# Nanobody design against a Nocardia STAS domain-containing protein

Target, a STAS domain-containing protein from Nocardia: MANQVSPRRPRMSRRLLSHNHPPSNTGVFAHGQLRIRGETPRPGLRLLTVLGELDLATSPLLDRVVRDSERIPAMVVDMSEVAFLGFAGVDVLVRAAERADDGRRRFAVVVSTRPTQRAFELTGAYAWIGCYPRLDMALRAVAE

Starting nanobody, numbered sequentially along its chain: EVQLVESGGGLVQAGGSLRLSCVASGIILDDKLKAWYRQPPGNERDWVATINGDNPNYADSVKGRFTVSRDNAKNTLYLQMNSLEPEDTATYYCWDRPRKIWGQGTLVTVSS

The predicted pose of the binder on its target:
Amino acid sequence: MANQVSPRRPRMSRRLLSHNHPPSNTGVFAHGQLRIRGETPRPGLRLLTVLGELDLATSPLLDRVVRDSERIPAMVVDMSEVAFLGFAGVDVLVRAAERADDGRRRFAVVVSTRPTQRAFELTGAYAWIGCYPRLDMALRAVAE
Amino acid sequence: EVQLVESGGGLVQAGGSLRLSCVASGIILDDKLKAWYRQPPGNERDWVATINGDNPNYADSVKGRFTVSRDNAKNTLYLQMNSLEPEDTATYYCWDRPRKIWGQGTLVTVSS
């Protein structure tokens, strides 16, 4: 009989920043018009691919998924498939960037579509978040 | 010891141009995020422009008129301001995001 329970959602610890890998939080997280695909393409890098709409109702999901991944030293949030980004979603990302600074983690966001560019322009978030127009550029920025 | 010092502000007529400089001392400017803000008289400090690596971004009110750039050989961040309007009157500050330091500001006054 298998005595191992199903893997629990990973709990991040200081040991997870070493050479050992926690169980991956790979999968799709969804609420309303928002979907987030999480991947760990390599040790030390979390990639969150965000699809759909980030508004007052859906942004708490992004906040939760980002926070659950913050023991990993590098994170990229790819917004290339976001159709709408409201102030609540921008606030989640700004606060994530601030927490990353405080924790000496690397954090980048891909901002490549008109709705996301517009939201960042209107809020001034470009002054707070390392933003890149393509995923490959964001991945290079956090590799260091 | 680490400082950002803005210069190049002054009085200019509407339609004119100015180039602001922000010189870093005690550090070498890197490709990390730098920004310009401005504070109009009696108002909050507003974001103007950001440069991150080679990727600039601008507030709507200045798009097409202002250009942010960096010259690593001179350890200087620039803001080229063209087609100035009275609404551009403000104290302009440079901002180094990684170290969270502000410059001291340089006043720009645009007269009609």

All structures and binding effects here are computational predictions, and none comes from an experimental measurement.

## The CDR2 loop

The binder bearing p.Asn55Ile is predicted to engage the target more tightly than the starting design does. In CDR2, Asn55 only grazes the target's Cys131 and Pro133, whereas isoleucine rests against Tyr132 and Met137. An aromatic ring and a methionine make a greasy patch, which probably suits a branched hydrocarbon better than a polar amide. This becomes the working design.

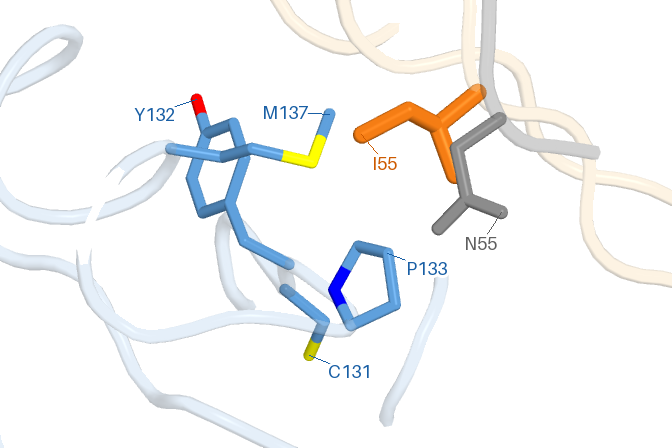
Binder edit p.Asn55Ile beside target Cys131, Tyr132, Pro133 and Met137, with the old side chain gray, the new one orange and target residues blue. Throughout, dashed lines are the polar contacts of just the one model drawn; the discussion ignores those that don't recur across predictions.

In comparison to the working design, the binder carrying p.Ala35Tyr, p.Asn52Phe and p.Asn57Met shows a large loss of predicted affinity. Beforehand, Ala35 in CDR1 just reaches target Ala127, Asn57 lies against target Tyr126, and Asn52 hydrogen-bonds to the target's Tyr132 and Cys131 backbone. The variant has no reliable modelled placement. Added bulk and the missing Asn52 amide are plausible causes, but they cannot be separated.

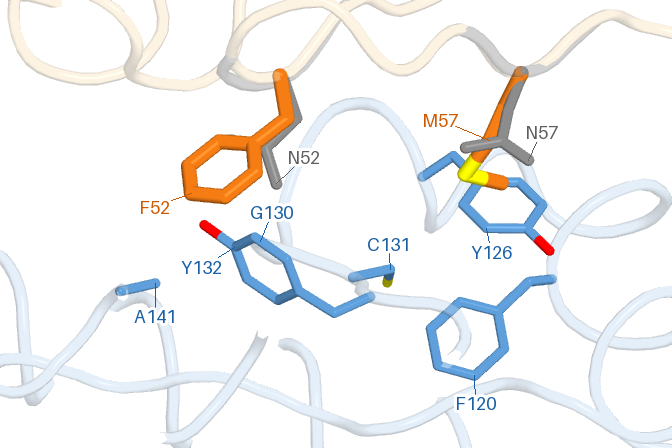
Edits p.Asn52Phe and p.Asn57Met, overlaid on the earlier design's pose, near target Tyr126, Cys131 and Tyr132.

Here p.Thr50Leu, p.Asn52Ser and p.Ile55Tyr are examined together, and predicted binding is greatly diminished. In the working design, Thr50 sits against target Tyr126 and hydrogen-bonds to the backbone of target Ala127. The edits remove its hydroxyl, shorten residue 52 and put a large ring at 55, disturbing three CDR2 contact points at once. How this variant would dock is uncertain, so no single edit can be blamed.

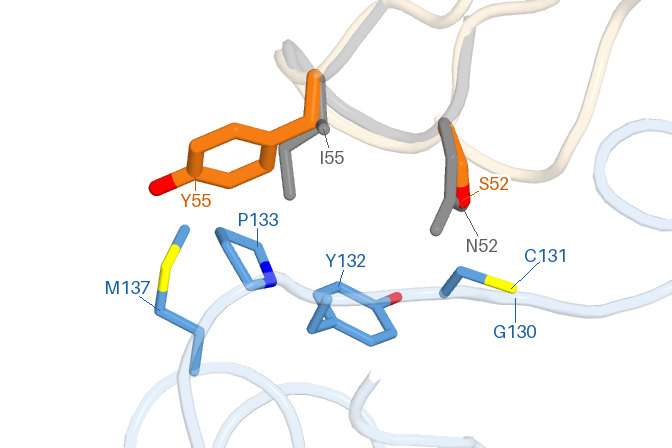
Edits p.Ile55Tyr and p.Asn52Ser, overlaid on the earlier design's pose, near target Cys131, Tyr132 and Met137.

Our model suggests that p.Ile55Thr severely hinders recognition of the target. Threonine branches like isoleucine but is shorter and polar. It gives up the packing on target Tyr132 and only brushes Cys131 and Met137, and a new contact between binder Leu33 and target Trp128 does not compensate. The patch appears to need nonpolar reach as well as branching, so Ile55 stays.

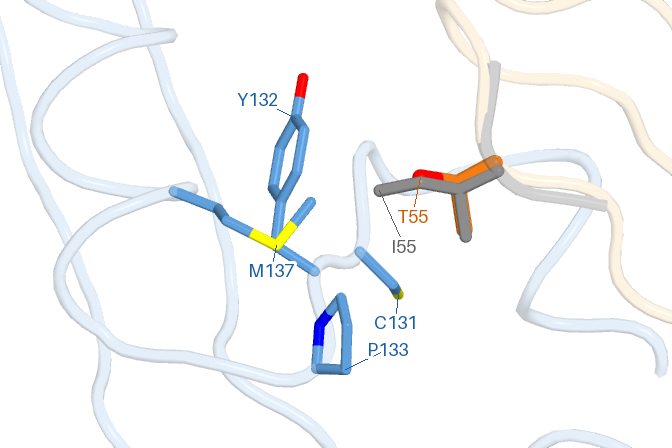
Edit p.Ile55Thr beside target Cys131, Tyr132, Pro133 and Met137.

## Around the target's Tyr126 and Ala127

The binder bearing p.Leu33Gln, p.Thr50Val and p.Ile55Lys is expected to engage the target far less tightly than the working design does. Leu33, in CDR1, ordinarily nestles against target Ala127 and Ile129. The edits make it polar, replace the Thr50 hydroxyl with a methyl, and bring a charge to the greasy patch at 55. No dependable complex emerges. Losing two hydrophobic contacts could explain this, though the edits are not tested apart here.

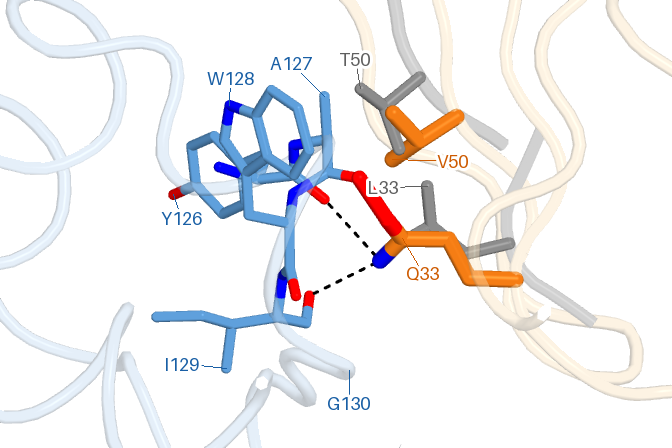
Edits p.Leu33Gln and p.Thr50Val near target Tyr126, Ala127 and Ile129.

In comparison to the working design, the binder carrying p.Thr50Asp shows a steep drop in computed affinity. This one change leaves the model unable to place the binder convincingly. A carboxylate is costly to strip of water, and the likely problem is that the target's Tyr126 and Ala127 offer no positive charge in return.

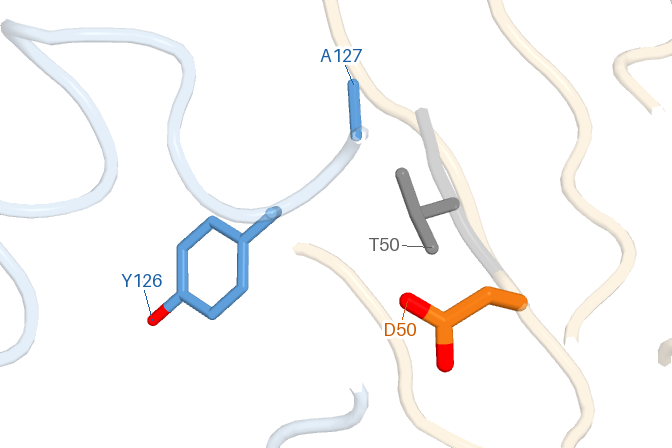
Edit p.Thr50Asp beside target Tyr126 and Ala127.

Here p.Thr50Ile is examined, and modelled binding is sharply diminished by it. Isoleucine contacts target Tyr126 and Ala127 but cannot make the hydrogen bond to the Ala127 backbone. Binder Ile55 picks up target Pro133, while binder Leu33 parts from Ile129 and framework Tyr37 loses a hydrogen bond to Trp128. These knock-on losses suggest that even a slightly longer side chain unsettles its neighbours.

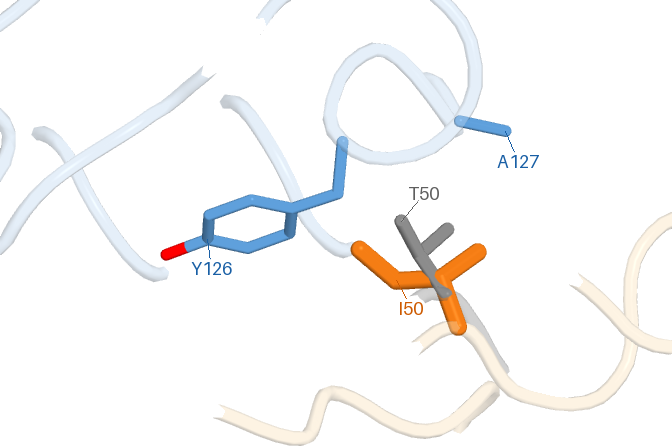
Edit p.Thr50Ile beside target Tyr126 and Ala127.

Our model suggests that p.Thr50Phe strongly hinders recognition of the target. The ring leaves threonine's partners, Tyr126 and Ala127, for the target's Gly130, Cys131 and Tyr132, and the binder shifts. Binder Ile55 reaches Ala141, and binder Asn57 and Trp95 find backbone hydrogen bonds. However, the binder's Leu33, Tyr37 and Trp47 lose their contacts with Ala127, Trp128 and Glu121, respectively. The ring seems too large for the original site, and Thr50 stays.

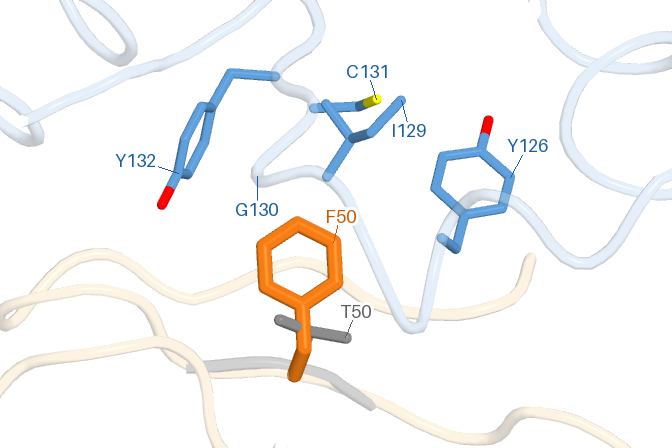
Edit p.Thr50Phe, with the old binder overlaid on the new pose, near target Tyr126, Gly130, Cys131 and Tyr132.

## Contacts across CDR1, CDR2 and CDR3

The binder bearing p.Thr50Leu, p.Asn52Met and p.Arg97Tyr is predicted to engage the target much less tightly than the working design does. In CDR3, Arg97 forms a salt bridge with target Asp101, lies against Trp128 and hydrogen-bonds to that residue's backbone. Tyrosine cannot supply the charge, and the CDR2 edits remove the polar groups at 50 and 52. With no trustworthy docked structure, each edit's share of the loss is unknown.

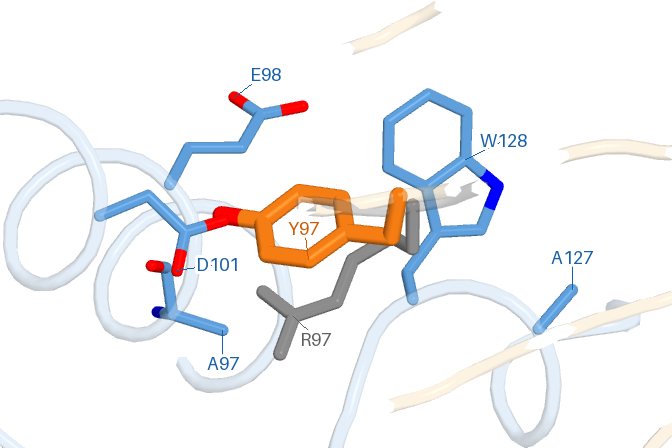
Edit p.Arg97Tyr, overlaid on the earlier design's pose, near target Glu98, Asp101 and Trp128.

In comparison to the working design, the binder carrying p.Asn57Arg shows essentially no change in predicted affinity. Arginine leans on target Tyr126 as asparagine does, and binder Thr50 gains a hydrogen bond to the Tyr126 backbone. Position 57 seems to have room for a long side chain, but the charge finds no salt-bridge partner. The edit is not kept.

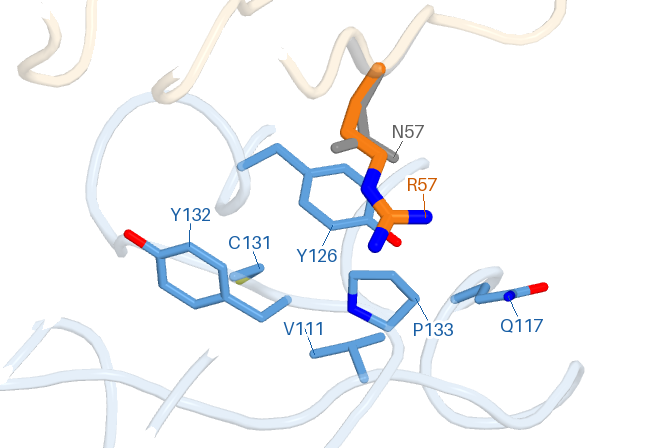
Edit p.Asn57Arg among target Gln117, Tyr126, Cys131 and Tyr132.

Here p.Leu33Ile is examined, and computed binding is enhanced by it. Both isomers touch target Ala127 and Ile129, so the contacts do not explain the gain. Branching closer to the backbone may fit this nonpolar surface more snugly. Ile33 joins the working design.

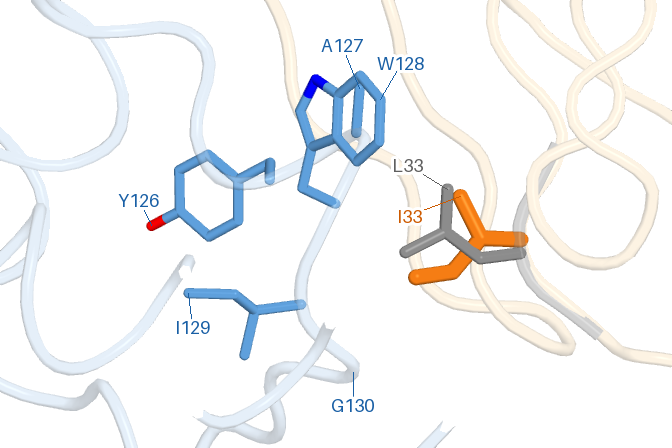
Edit p.Leu33Ile beside target Ala127, Trp128 and Ile129.

Our model suggests that p.Arg97Lys has little effect on recognition of the target. Lysine keeps the salt bridge to target Asp101 and the packing against Trp128, but drops the backbone hydrogen bond. A positive charge on a long aliphatic stem appears to matter more than that bond. With nothing gained, Arg97 remains.

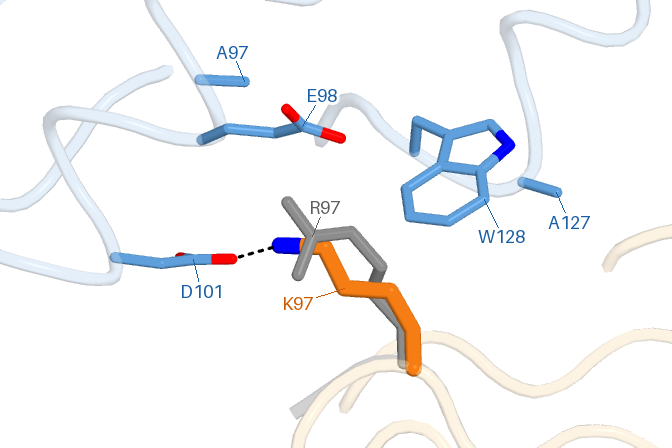
Edit p.Arg97Lys near target Glu98, Asp101 and Trp128.

The binder bearing p.Ile33Asn, p.Ala35Trp and p.Thr50Asn is expected to engage the target far less tightly than the working design does. All three positions border target Ala127, which Thr50 now packs against as well as hydrogen-bonds to. The edits crowd that small residue with two amides and a bulky indole, and no convincing binding arrangement is found. Either polarity or overfilling could be responsible.

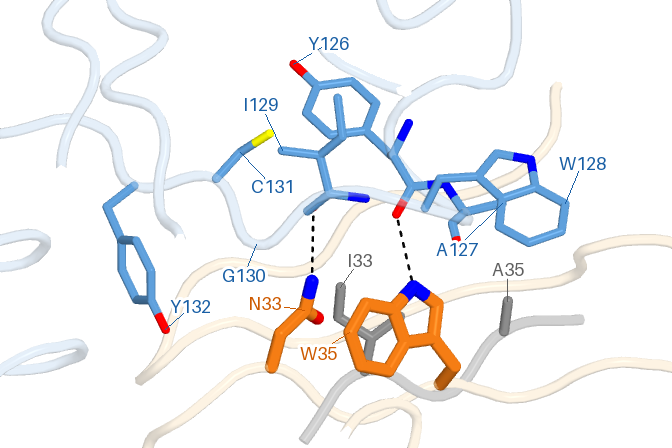
Edits p.Ile33Asn and p.Ala35Trp near target Tyr126, Ala127 and Ile129.

In comparison to the working design, the binder carrying p.Thr50Val, p.Asn52Pro and p.Arg97Lys shows a large loss of modelled affinity. Val50 keeps the packing on target Tyr126 and Ala127 without the hydrogen bond, and Lys97 retains arginine's contacts. Pro52 bonds to target Tyr132 through its backbone but loses the link to Cys131, while binder Ile55 slides from Tyr132 to Pro133. Since lysine alone is about neutral, suspicion falls on the CDR2 edits, perhaps on proline reshaping the loop.

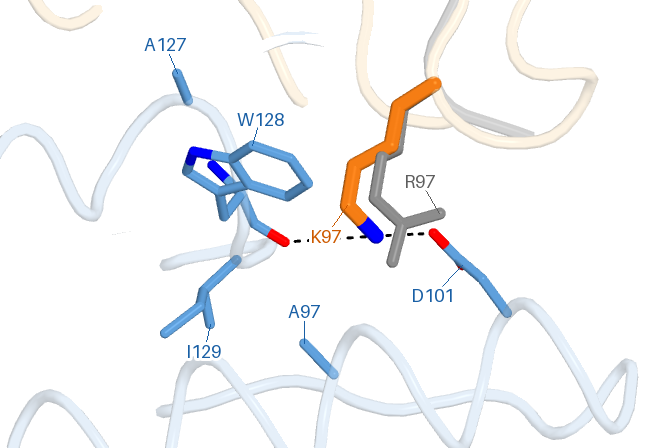
Edit p.Arg97Lys, with the old binder overlaid on the new pose, near target Asp101, Ala127 and Trp128.

## Along the target's Tyr126 to Met137 stretch

Here p.Thr50Ser, p.Ile55Ala and p.Tyr58Thr are examined together, and predicted binding is greatly diminished. Ser50 touches target Ala127 but loses the hydrogen bond and the contact with Tyr126. Ala55 has no lasting contact, leaving target Tyr132 and Met137 without their isoleucine partner. Binder residue 58 merely skims target Glu121 either way. The lost contacts at 50 and 55 are the likelier cause, although neither edit is isolated.

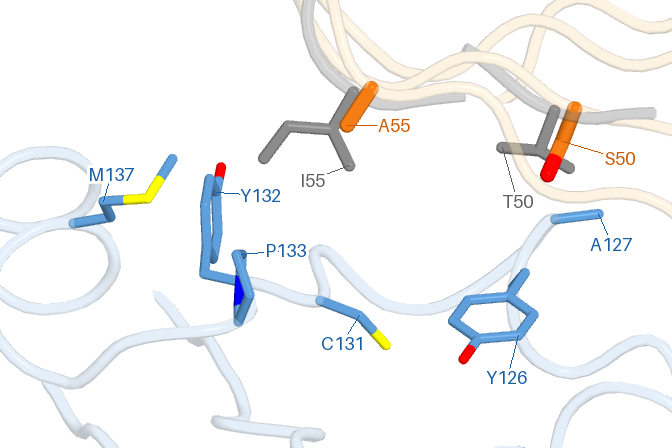
Edits p.Thr50Ser and p.Ile55Ala near target Tyr126, Ala127, Tyr132 and Met137.

Our model suggests that p.Asp31Asn, p.Thr50Val and p.Asn57Tyr together enhance recognition of the target. Residue 31, in CDR1, makes no steady contact before or after. Val50, close to threonine in size and shape, keeps the packing on target Tyr126 and Ala127. Tyr57 extends beyond asparagine's contact with Tyr126 to lie against target Cys131 and hydrogen-bond to its backbone. Framework Trp47 also gains a hydrogen bond to the backbone of target Glu121.

Tyr57 is an appealing explanation, but the credit belongs to the set, and all three edits enter the working design. The result also shows that the Thr50 hydroxyl is dispensable in this setting, so the earlier losses with valine may owe more to its companion edits.

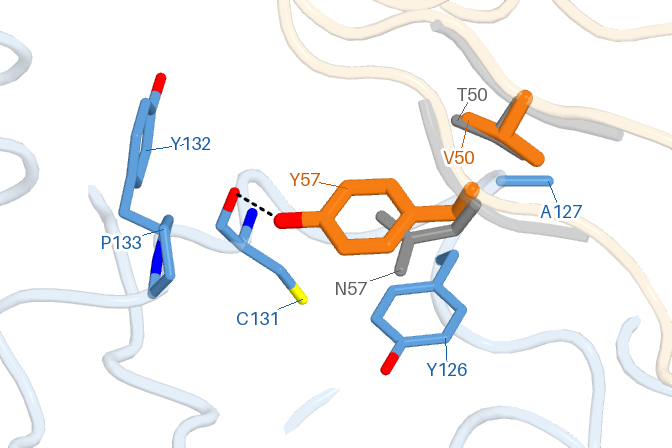
Edits p.Asn57Tyr and p.Thr50Val beside target Tyr126, Ala127 and Cys131.

## Polar contacts in CDR3 and CDR2

The binder bearing p.Arg97Phe is predicted to engage the target less tightly than the working design does. Phenylalanine touches target Asp101 and Trp128 but forms neither the salt bridge nor the backbone hydrogen bond. Binder Lys100 pairs with Asp101 instead, without making up the loss. Together with the neutral lysine result, this points to the value of a positive charge at 97, and arginine is retained.

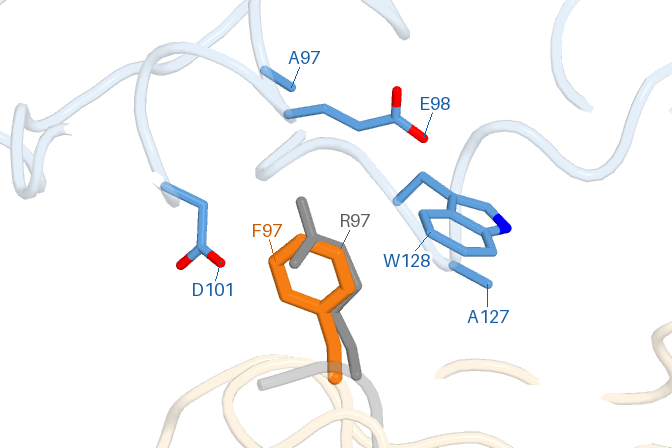
Edit p.Arg97Phe near target Glu98, Asp101 and Trp128.

In comparison to the working design, the binder carrying p.Asn52Ser shows a loss of computed affinity. The asparagine hydrogen-bonds to target Tyr132 and the Cys131 backbone, whereas serine makes only glancing contact with Gly130, Cys131 and Tyr132. Binder Ile33 gains a contact with Gly130, which is not enough. Serine is polar too, but presumably lacks the amide's reach and geometry, so Asn52 stays.

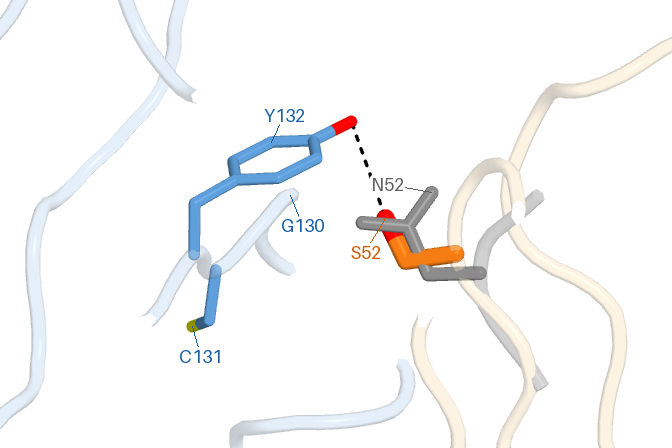
Edit p.Asn52Ser beside target Gly130, Cys131 and Tyr132.

## The interface as a whole

The best design carries p.Asp31Asn, p.Leu33Ile, p.Thr50Val, p.Asn55Ile and p.Asn57Tyr. It is predicted to bind far better than the starting nanobody, and its interface is modelled with confidence.

Final sequence: EVQLVESGGGLVQAGGSLRLSCVASGIILDNKIKAWYRQPPGNERDWVAVINGDIPYYADSVKGRFTVSRDNAKNTLYLQMNSLEPEDTATYYCWDRPRKIWGQGTLVTVSS

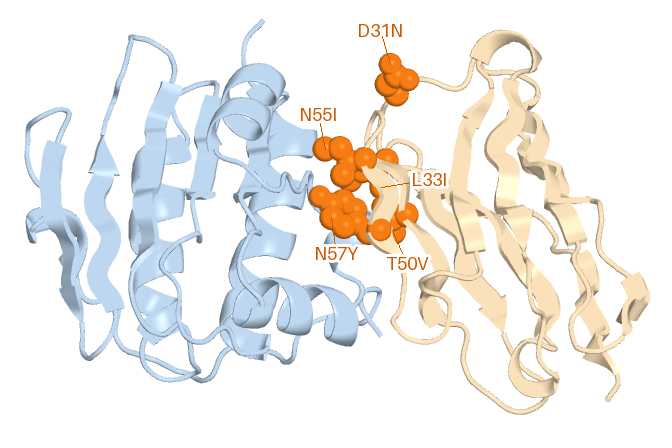
The whole final complex, with the target pale blue, the binder pale orange and side chains that differ from the start as orange spheres.

The predictions favor closely fitted, largely nonpolar side chains along the target's Tyr126 to Met137 stretch. Binder position 33 suits isoleucine against Ala127 and Ile129, and position 55 suits isoleucine against Tyr132 and Met137. Position 50 takes a small branched residue, threonine or valine, against Tyr126 and Ala127. Position 57 is roomier, and in the best design its tyrosine spans Tyr126 and Cys131.

They also favor two polar anchors on the binder: asparagine at 52, bonding to the target's Tyr132 and Cys131 backbone, and arginine or lysine at 97, facing Asp101 and Trp128. Several unedited binder residues complete the interface, though their importance is untested. Tyr37 meets target Ala127, Trp47 covers Glu121, Gly124 and Tyr126, and Trp95 meets Trp128. Binder Asp60 and Lys63 form salt bridges with target Arg118 and Glu121, respectively, although each also lies near a like charge.

The predictions argue against an acidic or larger residue at binder position 50, a shorter side chain at 52, a small polar one at 55, and an uncharged ring at 97. Polar residues at 33 and large rings at 35 also look unpromising, but that evidence comes only from combined edits.